Changing a nanobody's interface with a BolA family protein

The surface that the nanobody covered in this work lay on a BolA family transcriptional regulator from Alphaproteobacteria. It was formed by parts of helices, strands and loops, and it mixed polar side chains with hydrophobic ones.

Target sequence: MTVKKNIEKKLNNQLQPTLLEVIDESALHAGHAHSRPEGETHFRVRVASSAFNDISRIAAHRMVHDIIKDELSGPIHALSLETIKP

Starting nanobody: EVQLVESGGGQVETGGSLRLSCQASGSWSSIIKIAWFRQRPGKEREFVATILLRIGFTTYGSSVKGRFTISRDNAKSTVYLQMNSLKPEDTAVYYCYARRKNRESWGQGTQVTVSS

The two are predicted to dock like this:
């Protein structure tokens, strides 16, 4: 299962989102010293979930980071994250 | 449908501790998060703490961070709020709250009174 598919599976399961976009943006960073040739190092994530209601943006970001921590500690170098209250 | 029953409220002196419980009945697995809110006299309800049930992630309101701890017992379908170092400003009705994808449920509230 790809890194993209793992992120999607974990976020769907844990947050039951009304919107989920997971985009591999590694091609935009090709040529950087830290880019890997196989891709899946740079992701953009947009997620809308009622789990984010009544908490700060910082707390919502920490929630997402915790859910996908294995991916963040492994192949991912950068994450652009947008948490949306539905 | 989820129903929430709070317990553990009461009167305590400044510096004391109380533990609130929130037992959920119905579909525990459908609940995304459980939270505690409180309403102080003359104020709007304010966020106290929440726990994301499936992974145990917690966050707290700034006025209670470091003093209050939210936890869960999935086997008992119960969430706890341990309140330490209580202050008179913590006097409020405490409400348990459950969020599902498209629905929310509130408990009836339990009174906590902290005397000086």
């Amino acid at each position: 299962m790809t890194v993209k598919k793992n992120i999607e599976k974990k976020l769907n399961n844990q947050l039951q989102p009304t919107l989920l976009e997971v985009i591999d943006e590694s091609a935009l960073h090709a040529g950087h010293a830290h880019s890997r040739p196989e891709g899946e190092t740079h992701f953009r994530v947009r997620v809308a979930s009622s789990a984010f209601n009544d908490i700060s943006r910082i707390a919502a970001h920490r929630m997402v980071h915790d859910i996908i921590k294995d991916e963040l500690s492994g192949p991912i170098h950068a994450l652009s994250l947008e948490t949306i209250k539905p | 449908e989820v129903q929430l029953v709070e317990s553990g409220g009461g009167q305590v002196e400044t510096g004391g501790s109380l533990r609130l419980s929130c037992q959920a009945s119905g579909s525990w697995s459908s609940i995304i998060k459980i939270a505690w809110f409180r309403q102080r006299p003359g104020k709007e309800r304010e966020f106290v703490a929440t726990i994301l049930l499936r992974i145990g992630f917690t966050t707290y309101g700034s006025s209670v961070k470091g003093r209050f701890t939210i936890s869960r017992d999935n086997a008992k379908s119960t969430v706890y709020l341990q309140m330490n170092s209580l202050k008179p400003e913590d006097t409020a009705v405490y409400y348990c709250y459950a969020r599902r994808k498209n629905r929310e449920s509130w408990g009836q509230g339990t009174q906590v009174t902290v005397s000086s």

Numbering ran sequentially along each chain, without an antibody scheme. The target patch took in Asn13 to Thr18, Ser49 to Ala51, the loop from Asn53 to Ser56, and the helical residues Ala59, Met63 and Ile67.

Structures and outcomes were computed, not measured, with each change judged from a predicted interface. Every design was made from the best one so far, called the reference, and compared with it. The first reference was the starting nanobody, which could not be placed reliably on the target.

The first design changed binder Phe57 to Tyr in CDR2, the second of the three binding loops, and Arg99 to Asp in CDR3. Predicted binding was reduced. One change added a hydroxyl and the other reversed a charge, but neither could be tied to a dependable contact.

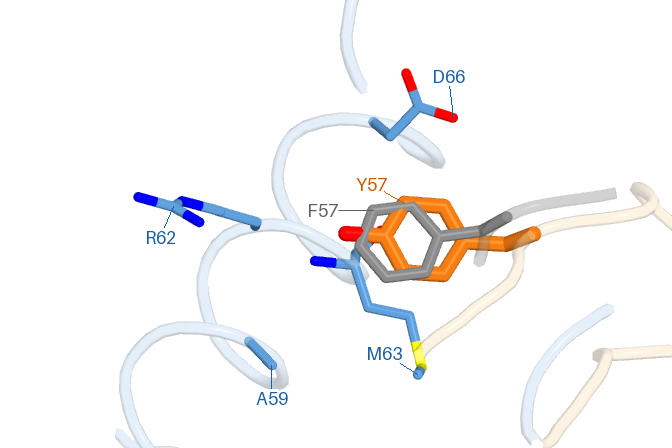
Binder Phe57 to Tyr is shown with the old side chain in gray, the new one in orange, and target Ala59, Arg62, Met63 and Asp66 in blue. In every panel, a dashed line is a polar contact in that particular model; the text counts only contacts that most of the models share.

In the binder's CDR1, Ile32 to Arg with Lys33 to Arg brought a predicted loss. The loop exchanged a hydrophobic side chain for extra positive charge, and its position on the target stayed uncertain.

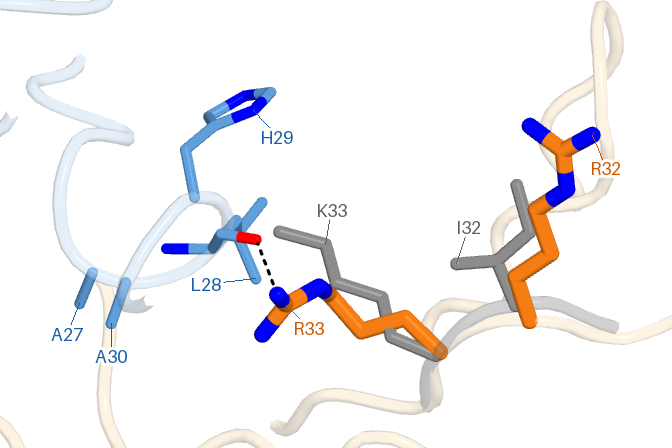
Binder Ile32 to Arg and Lys33 to Arg appear with target Ala27, Leu28, His29 and Ala30, the old binder overlaid on the new pose.

When binder Lys33 to Gln was combined with Arg54 to Thr and Ile55 to Lys in CDR2, predicted affinity fell. Two positive charges were removed and another replaced a hydrophobic group, with no trustworthy structure to show which mattered.

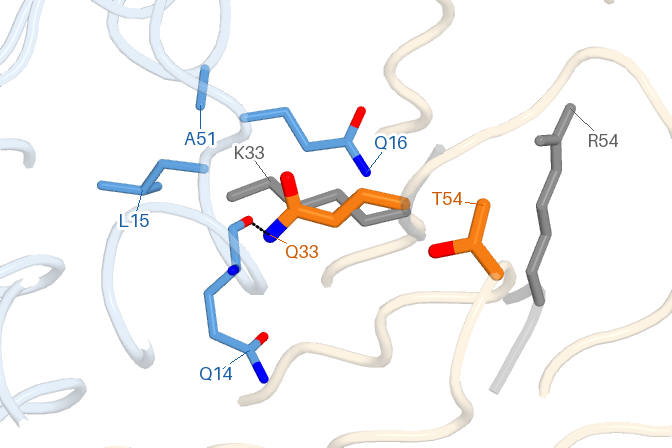
Binder Lys33 to Gln and Arg54 to Thr appear with target Gln14, Leu15, Gln16 and Ala51, the old binder overlaid on the new pose.

With binder Leu52 to Pro and Phe57 to Tyr, the modelled interface deteriorated. Proline restricts the backbone and might have disturbed CDR2, although the complex was too uncertain to confirm this.

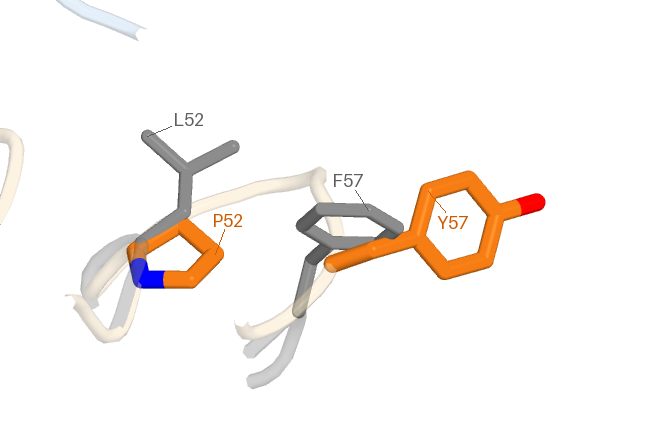
Binder Leu52 to Pro and Phe57 to Tyr are shown with the old binder overlaid on the new pose and no target residue near enough to draw.

Binder Lys33 to Arg, paired with Lys101 to Gly in CDR3, reduced predicted binding. The first change kept its charge, while the second removed a side chain and allowed more backbone freedom. No reliable contacts explained the result.

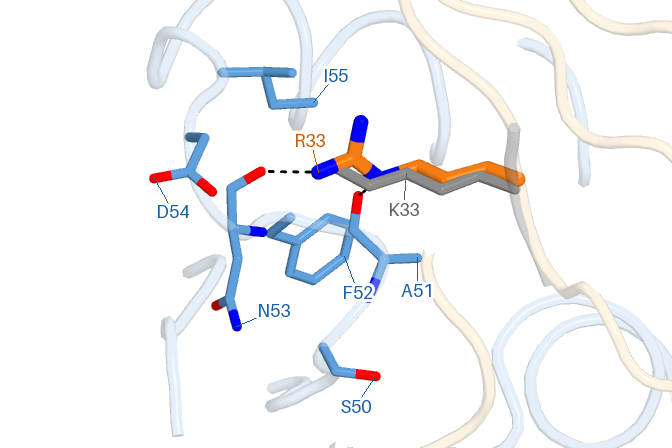
Binder Lys33 to Arg is shown with target Ser50 through Ile55.

Next came binder Ile32 to Leu and Leu52 to Phe, and predicted affinity fell. Both positions remained hydrophobic with altered shapes, and the nanobody still had no clear placement.

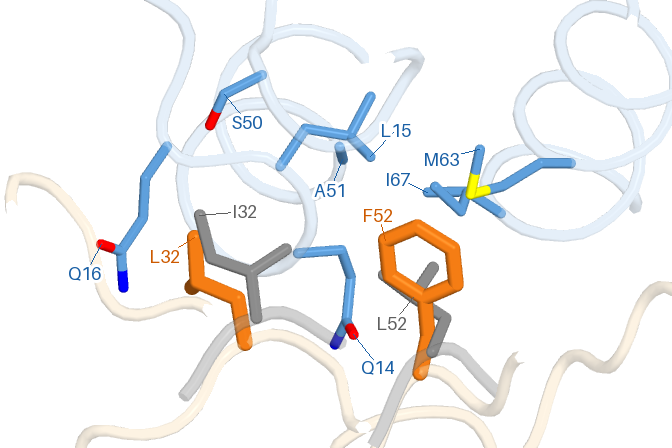
Binder Ile32 to Leu and Leu52 to Phe are shown among target Gln14, Leu15, Gln16, Ala51, Met63 and Ile67.

Changing binder Thr50 to Ile in CDR2 and Arg99 to Asn gave a predicted loss. A hydroxyl and a positive charge were removed, but their partners on the target, if any, could not be identified.

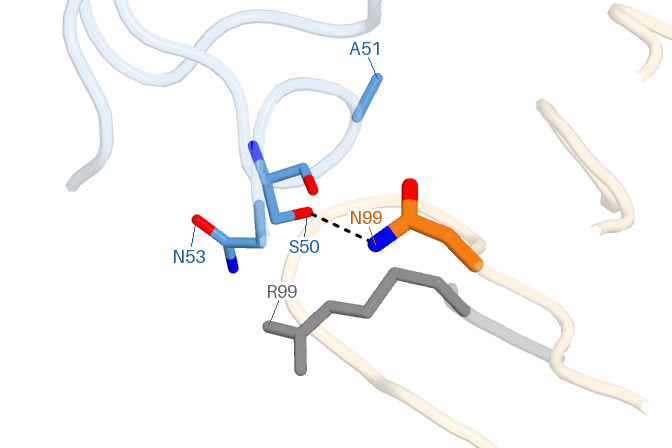
Binder Arg99 to Asn is shown with target Ser50, Ala51 and Asn53.

Binder Thr50 to Ile was then paired with Lys101 to Leu, and the modelled interface deteriorated. Making CDR2 and CDR3 more hydrophobic in this way left the pose unresolved.

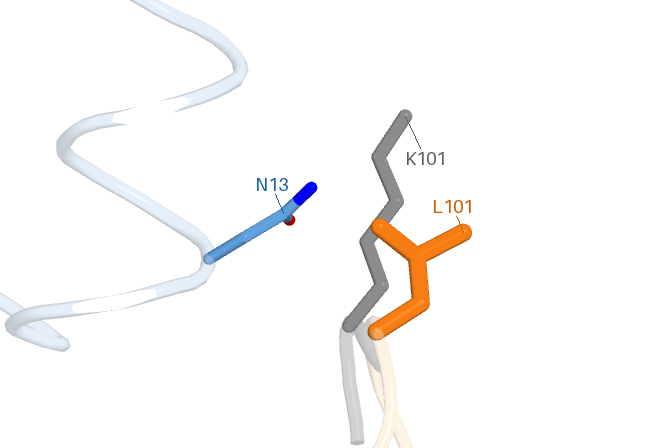
Binder Lys101 to Leu appears with target Asn13, the old binder overlaid on the new pose.

For binder Ile32 to Asp with Arg100 to Tyr in CDR3, predicted binding was reduced. Both changes lowered the nanobody's net charge, but the structure was too doubtful to supply a cause.

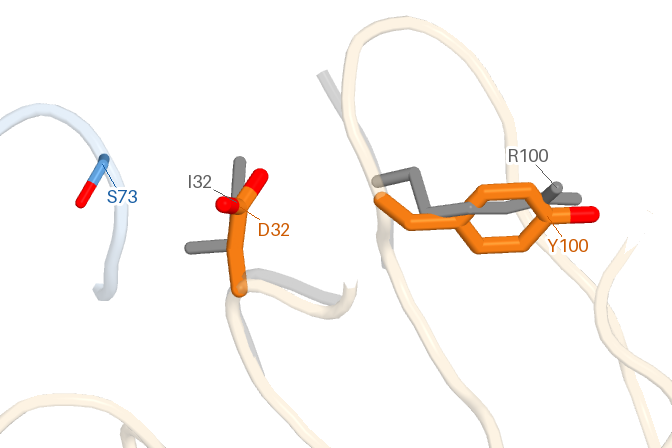
Binder Ile32 to Asp and Arg100 to Tyr appear with target Ser73, the old binder overlaid on the new pose.

Binder Ile32 to Asp, Arg54 to Lys and Arg99 to Ala together produced a predicted loss. All three loops were altered without a credible pose emerging, and the starting nanobody remained the reference.

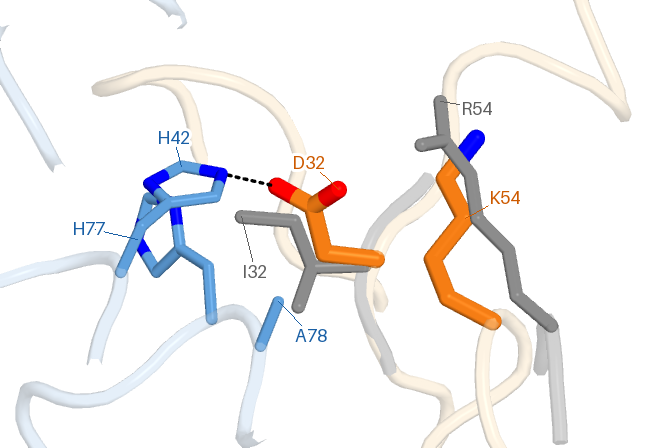
Binder Ile32 to Asp and Arg54 to Lys appear with target His42, His77 and Ala78, the old binder overlaid on the new pose.

The next design combined binder Lys33 to Arg, Thr59 to Phe in CDR2 and Arg99 to Glu. Predicted affinity rose sharply, and this became the reference. The nanobody now had a well-defined position. Its Arg33 formed a salt bridge with target Asp54, hydrogen-bonded to the backbone of target Ser50 and lay against target Asn53. Binder Phe59 rested on target Asp54, Ile55 and Ala59, while binder Glu99 met target Ser50.

Arginine's broad, charged tip can serve a carboxylate and a backbone carbonyl at once, and phenylalanine offers more nonpolar surface than threonine. Both plausibly suited this site. Yet Arg33 had already appeared in two losing designs, so the gain could be assigned only to the three changes together.

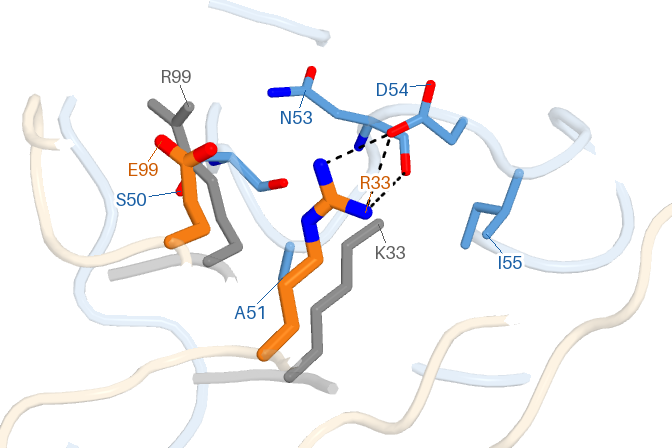
Binder Lys33 to Arg and Arg99 to Glu are shown with target Ser50, Ala51, Asn53, Asp54 and Ile55.

With binder Ser29 to Asp in CDR1, Arg54 to Tyr and Phe57 to Ile, the modelled interface deteriorated greatly. In the reference, binder Arg54 had hydrogen-bonded to the backbone of target Asn13 and leaned on target Gln14. Binder Phe57 had covered target Ala59, Arg62 and Met63, whereas binder Ser29 only grazed target Gln16. The new design could no longer be placed with confidence. Losing the arginine's hydrogen bond and the broad ring at position 57 was a plausible cause, though neither change was tested alone.

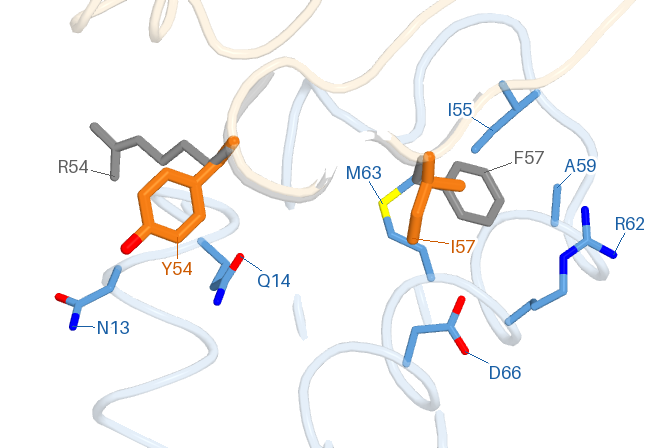
Binder Arg54 to Tyr and Phe57 to Ile are shown with target Asn13, Gln14, Ala59, Arg62 and Met63.

Binder Leu52 to Ile, with Asn102 to Tyr in CDR3, gave a large predicted gain, and both changes were carried forward. Binder Leu52 had touched target Met63; isoleucine, which branches closer to the backbone, kept that contact and added target Ala51. Binder Asn102 had scarcely reached target Thr18, while the larger tyrosine packed against it.

Elsewhere, binder Ile55 gained contact with target Met63, and binder Glu99 formed a hydrogen bond to target Asn53. Binder Arg54 lost its packing with target Gln14, as did binder Phe57 with target Arg62. A closer fit in either loop, or both, may have accounted for the gain.

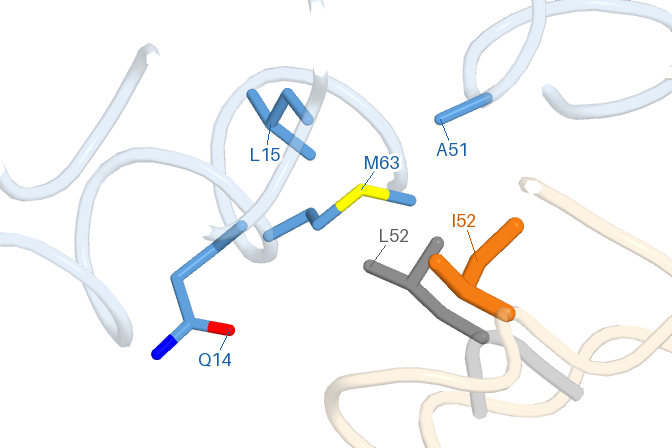
Binder Leu52 to Ile is shown with target Gln14, Leu15, Ala51 and Met63.

After binder Ser29 to Val and Phe57 to Met, predicted affinity fell steeply. Valine, like serine, only brushed target Gln16. Methionine kept the phenylalanine's contact with target Met63 but lost target Ala59. Nearby, binder Phe59 gained target Met63 while losing target Asp54 and Ser56, and binder Arg54 came away from target Gln16. As with the earlier isoleucine, the result suggested that a flat ring at binder position 57 helped seat CDR2.

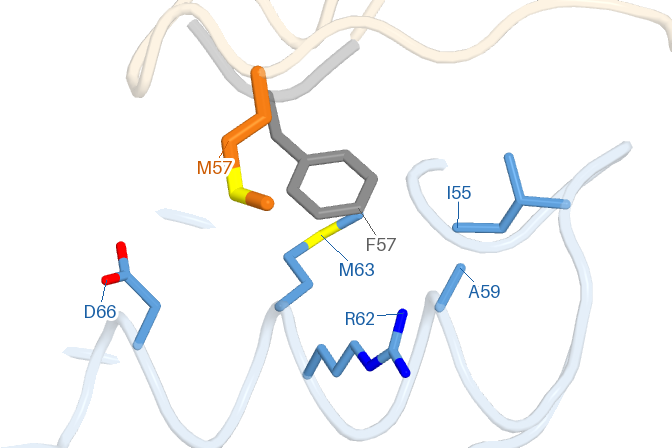
Binder Phe57 to Met is shown with target Ile55, Ala59, Arg62, Met63 and Asp66.

Binder Arg33 to Lys and Glu99 to Arg restored two starting residues, and predicted binding was reduced. Lys33 kept the salt bridge to target Asp54 and the bond to the target Ser50 backbone, and it bonded to the backbone of target Asn53 where arginine had packed against that residue. Binder Arg99 still lay against target Ser50 and hydrogen-bonded to it, but the glutamate's bond to target Asn53 was gone.

Binder Phe57 also regained target Arg62, and binder Lys101 replaced binder Arg54 against target Gln16. With so much preserved or exchanged, the contacts did not clearly explain the loss.

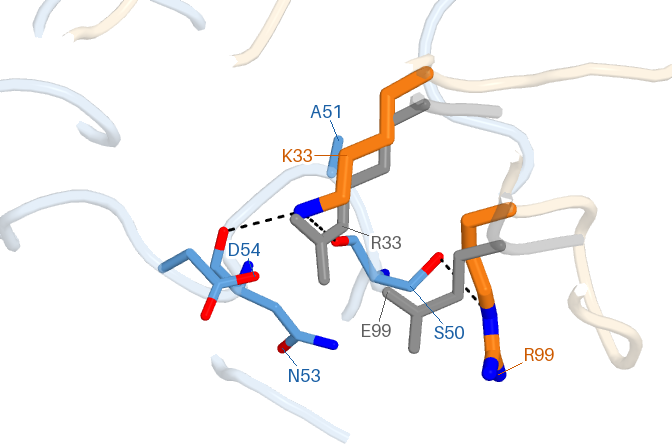
Binder Arg33 to Lys and Glu99 to Arg are shown with target Ser50, Ala51, Asn53 and Asp54.

With binder Ser30 to Arg in CDR1 and Glu99 to Thr, the modelled interface improved, making this design the reference. Binder position 30 made only glancing contact with target Gln16 before and after. Binder Thr99 stayed against target Ser50 and hydrogen-bonded to it, replacing the glutamate's bond to target Asn53. A short hydroxyl side chain may have fitted well beside the serine. However, Arg99 had also bonded to that serine in a losing design, and a contribution from binder Arg30 could not be excluded.

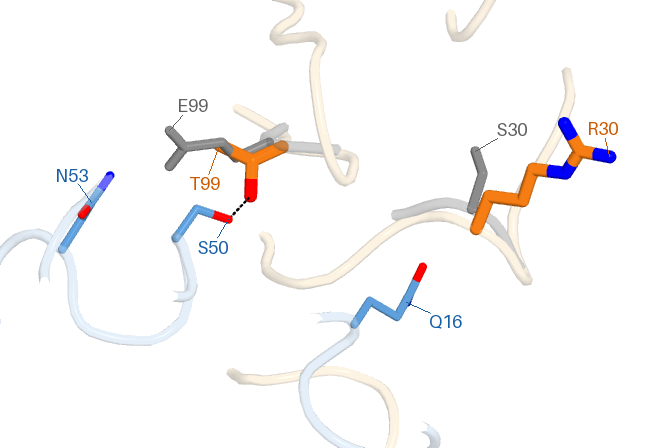
Binder Ser30 to Arg and Glu99 to Thr are shown with target Gln16, Ser50 and Asn53.

Binder Ile32 to Asp and Tyr102 to Glu brought a large predicted loss. The isoleucine had rested against target Gln16 and Ala51, and the tyrosine against target Thr18; after the changes, the pose became unreliable. Carboxylates are costly to take out of water without a complementary partner, so they were probably poor substitutes against these uncharged residues.

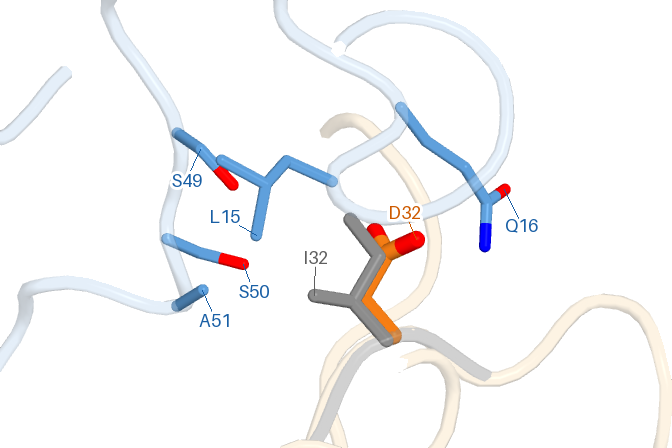
Binder Ile32 to Asp appears with target Leu15, Gln16, Ser49, Ser50 and Ala51, the variant overlaid on the earlier design's pose.

Binder Ile52 to Val with Phe59 to Trp left predicted binding essentially unchanged, and the reference was kept. The shorter valine held on to target Ala51 but lost target Met63. Tryptophan covered target Ile55 and Ala59, as phenylalanine had, and also touched target Ser56. Binder Phe57 traded target Ala59 for target Ile55. Both changes may have been tolerated, or their effects may have cancelled.

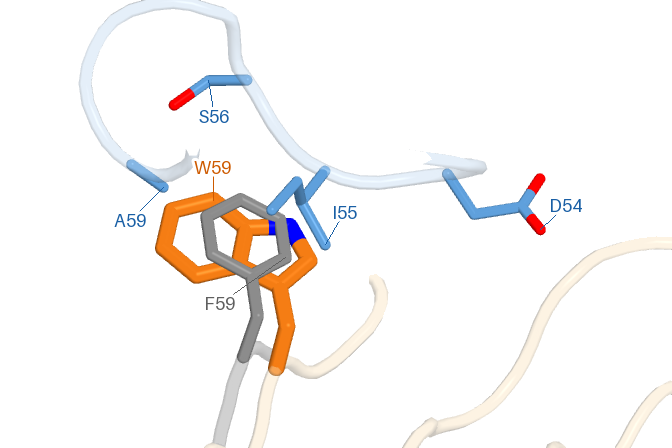
Binder Phe59 to Trp is shown with target Asp54, Ile55, Ser56 and Ala59.

The best design overall therefore carried binder Ser30 to Arg, Lys33 to Arg, Leu52 to Ile, Thr59 to Phe, Arg99 to Thr and Asn102 to Tyr. Its predicted binding was greatly improved over the start, and its interface was modelled with confidence.

Final nanobody: EVQLVESGGGQVETGGSLRLSCQASGSWSRIIRIAWFRQRPGKEREFVATIILRIGFTFYGSSVKGRFTISRDNAKSTVYLQMNSLKPEDTAVYYCYATRKYRESWGQGTQVTVSS

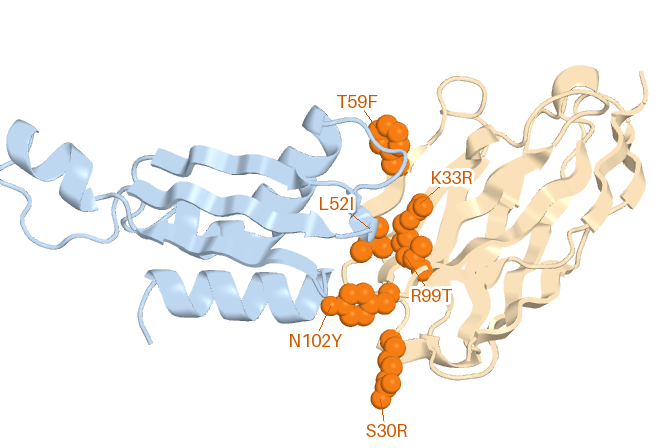
The whole final complex is shown with the target in pale blue, the binder in pale orange and the side chains that differ from the start as orange spheres.

Because changes always came in groups, the preference at each position remained an inference. At the polar part of the site, the predictions favored binder Arg33, reaching target Asp54 and the Ser50 backbone, together with a small, hydrogen-bonding threonine at binder position 99. Binder framework residues Phe37 and Phe47 also lay against target Asp54. Over target Ala51, Ile55, Ala59, Met63 and Ile67, the predictions favored hydrophobic cover: branched side chains at binder positions 32, 52 and 55, and aromatic rings at 57 and 59. Along target Asn13 to Thr18, they favored binder Arg54 for its bond to the target backbone, and binder Tyr102, which joined binder Lys101 against the threonine.

The predictions disfavored designs that put acidic residues at binder positions 32 and 102, replaced binder Arg54, or exchanged the ring of binder Phe57 for a nonaromatic side chain.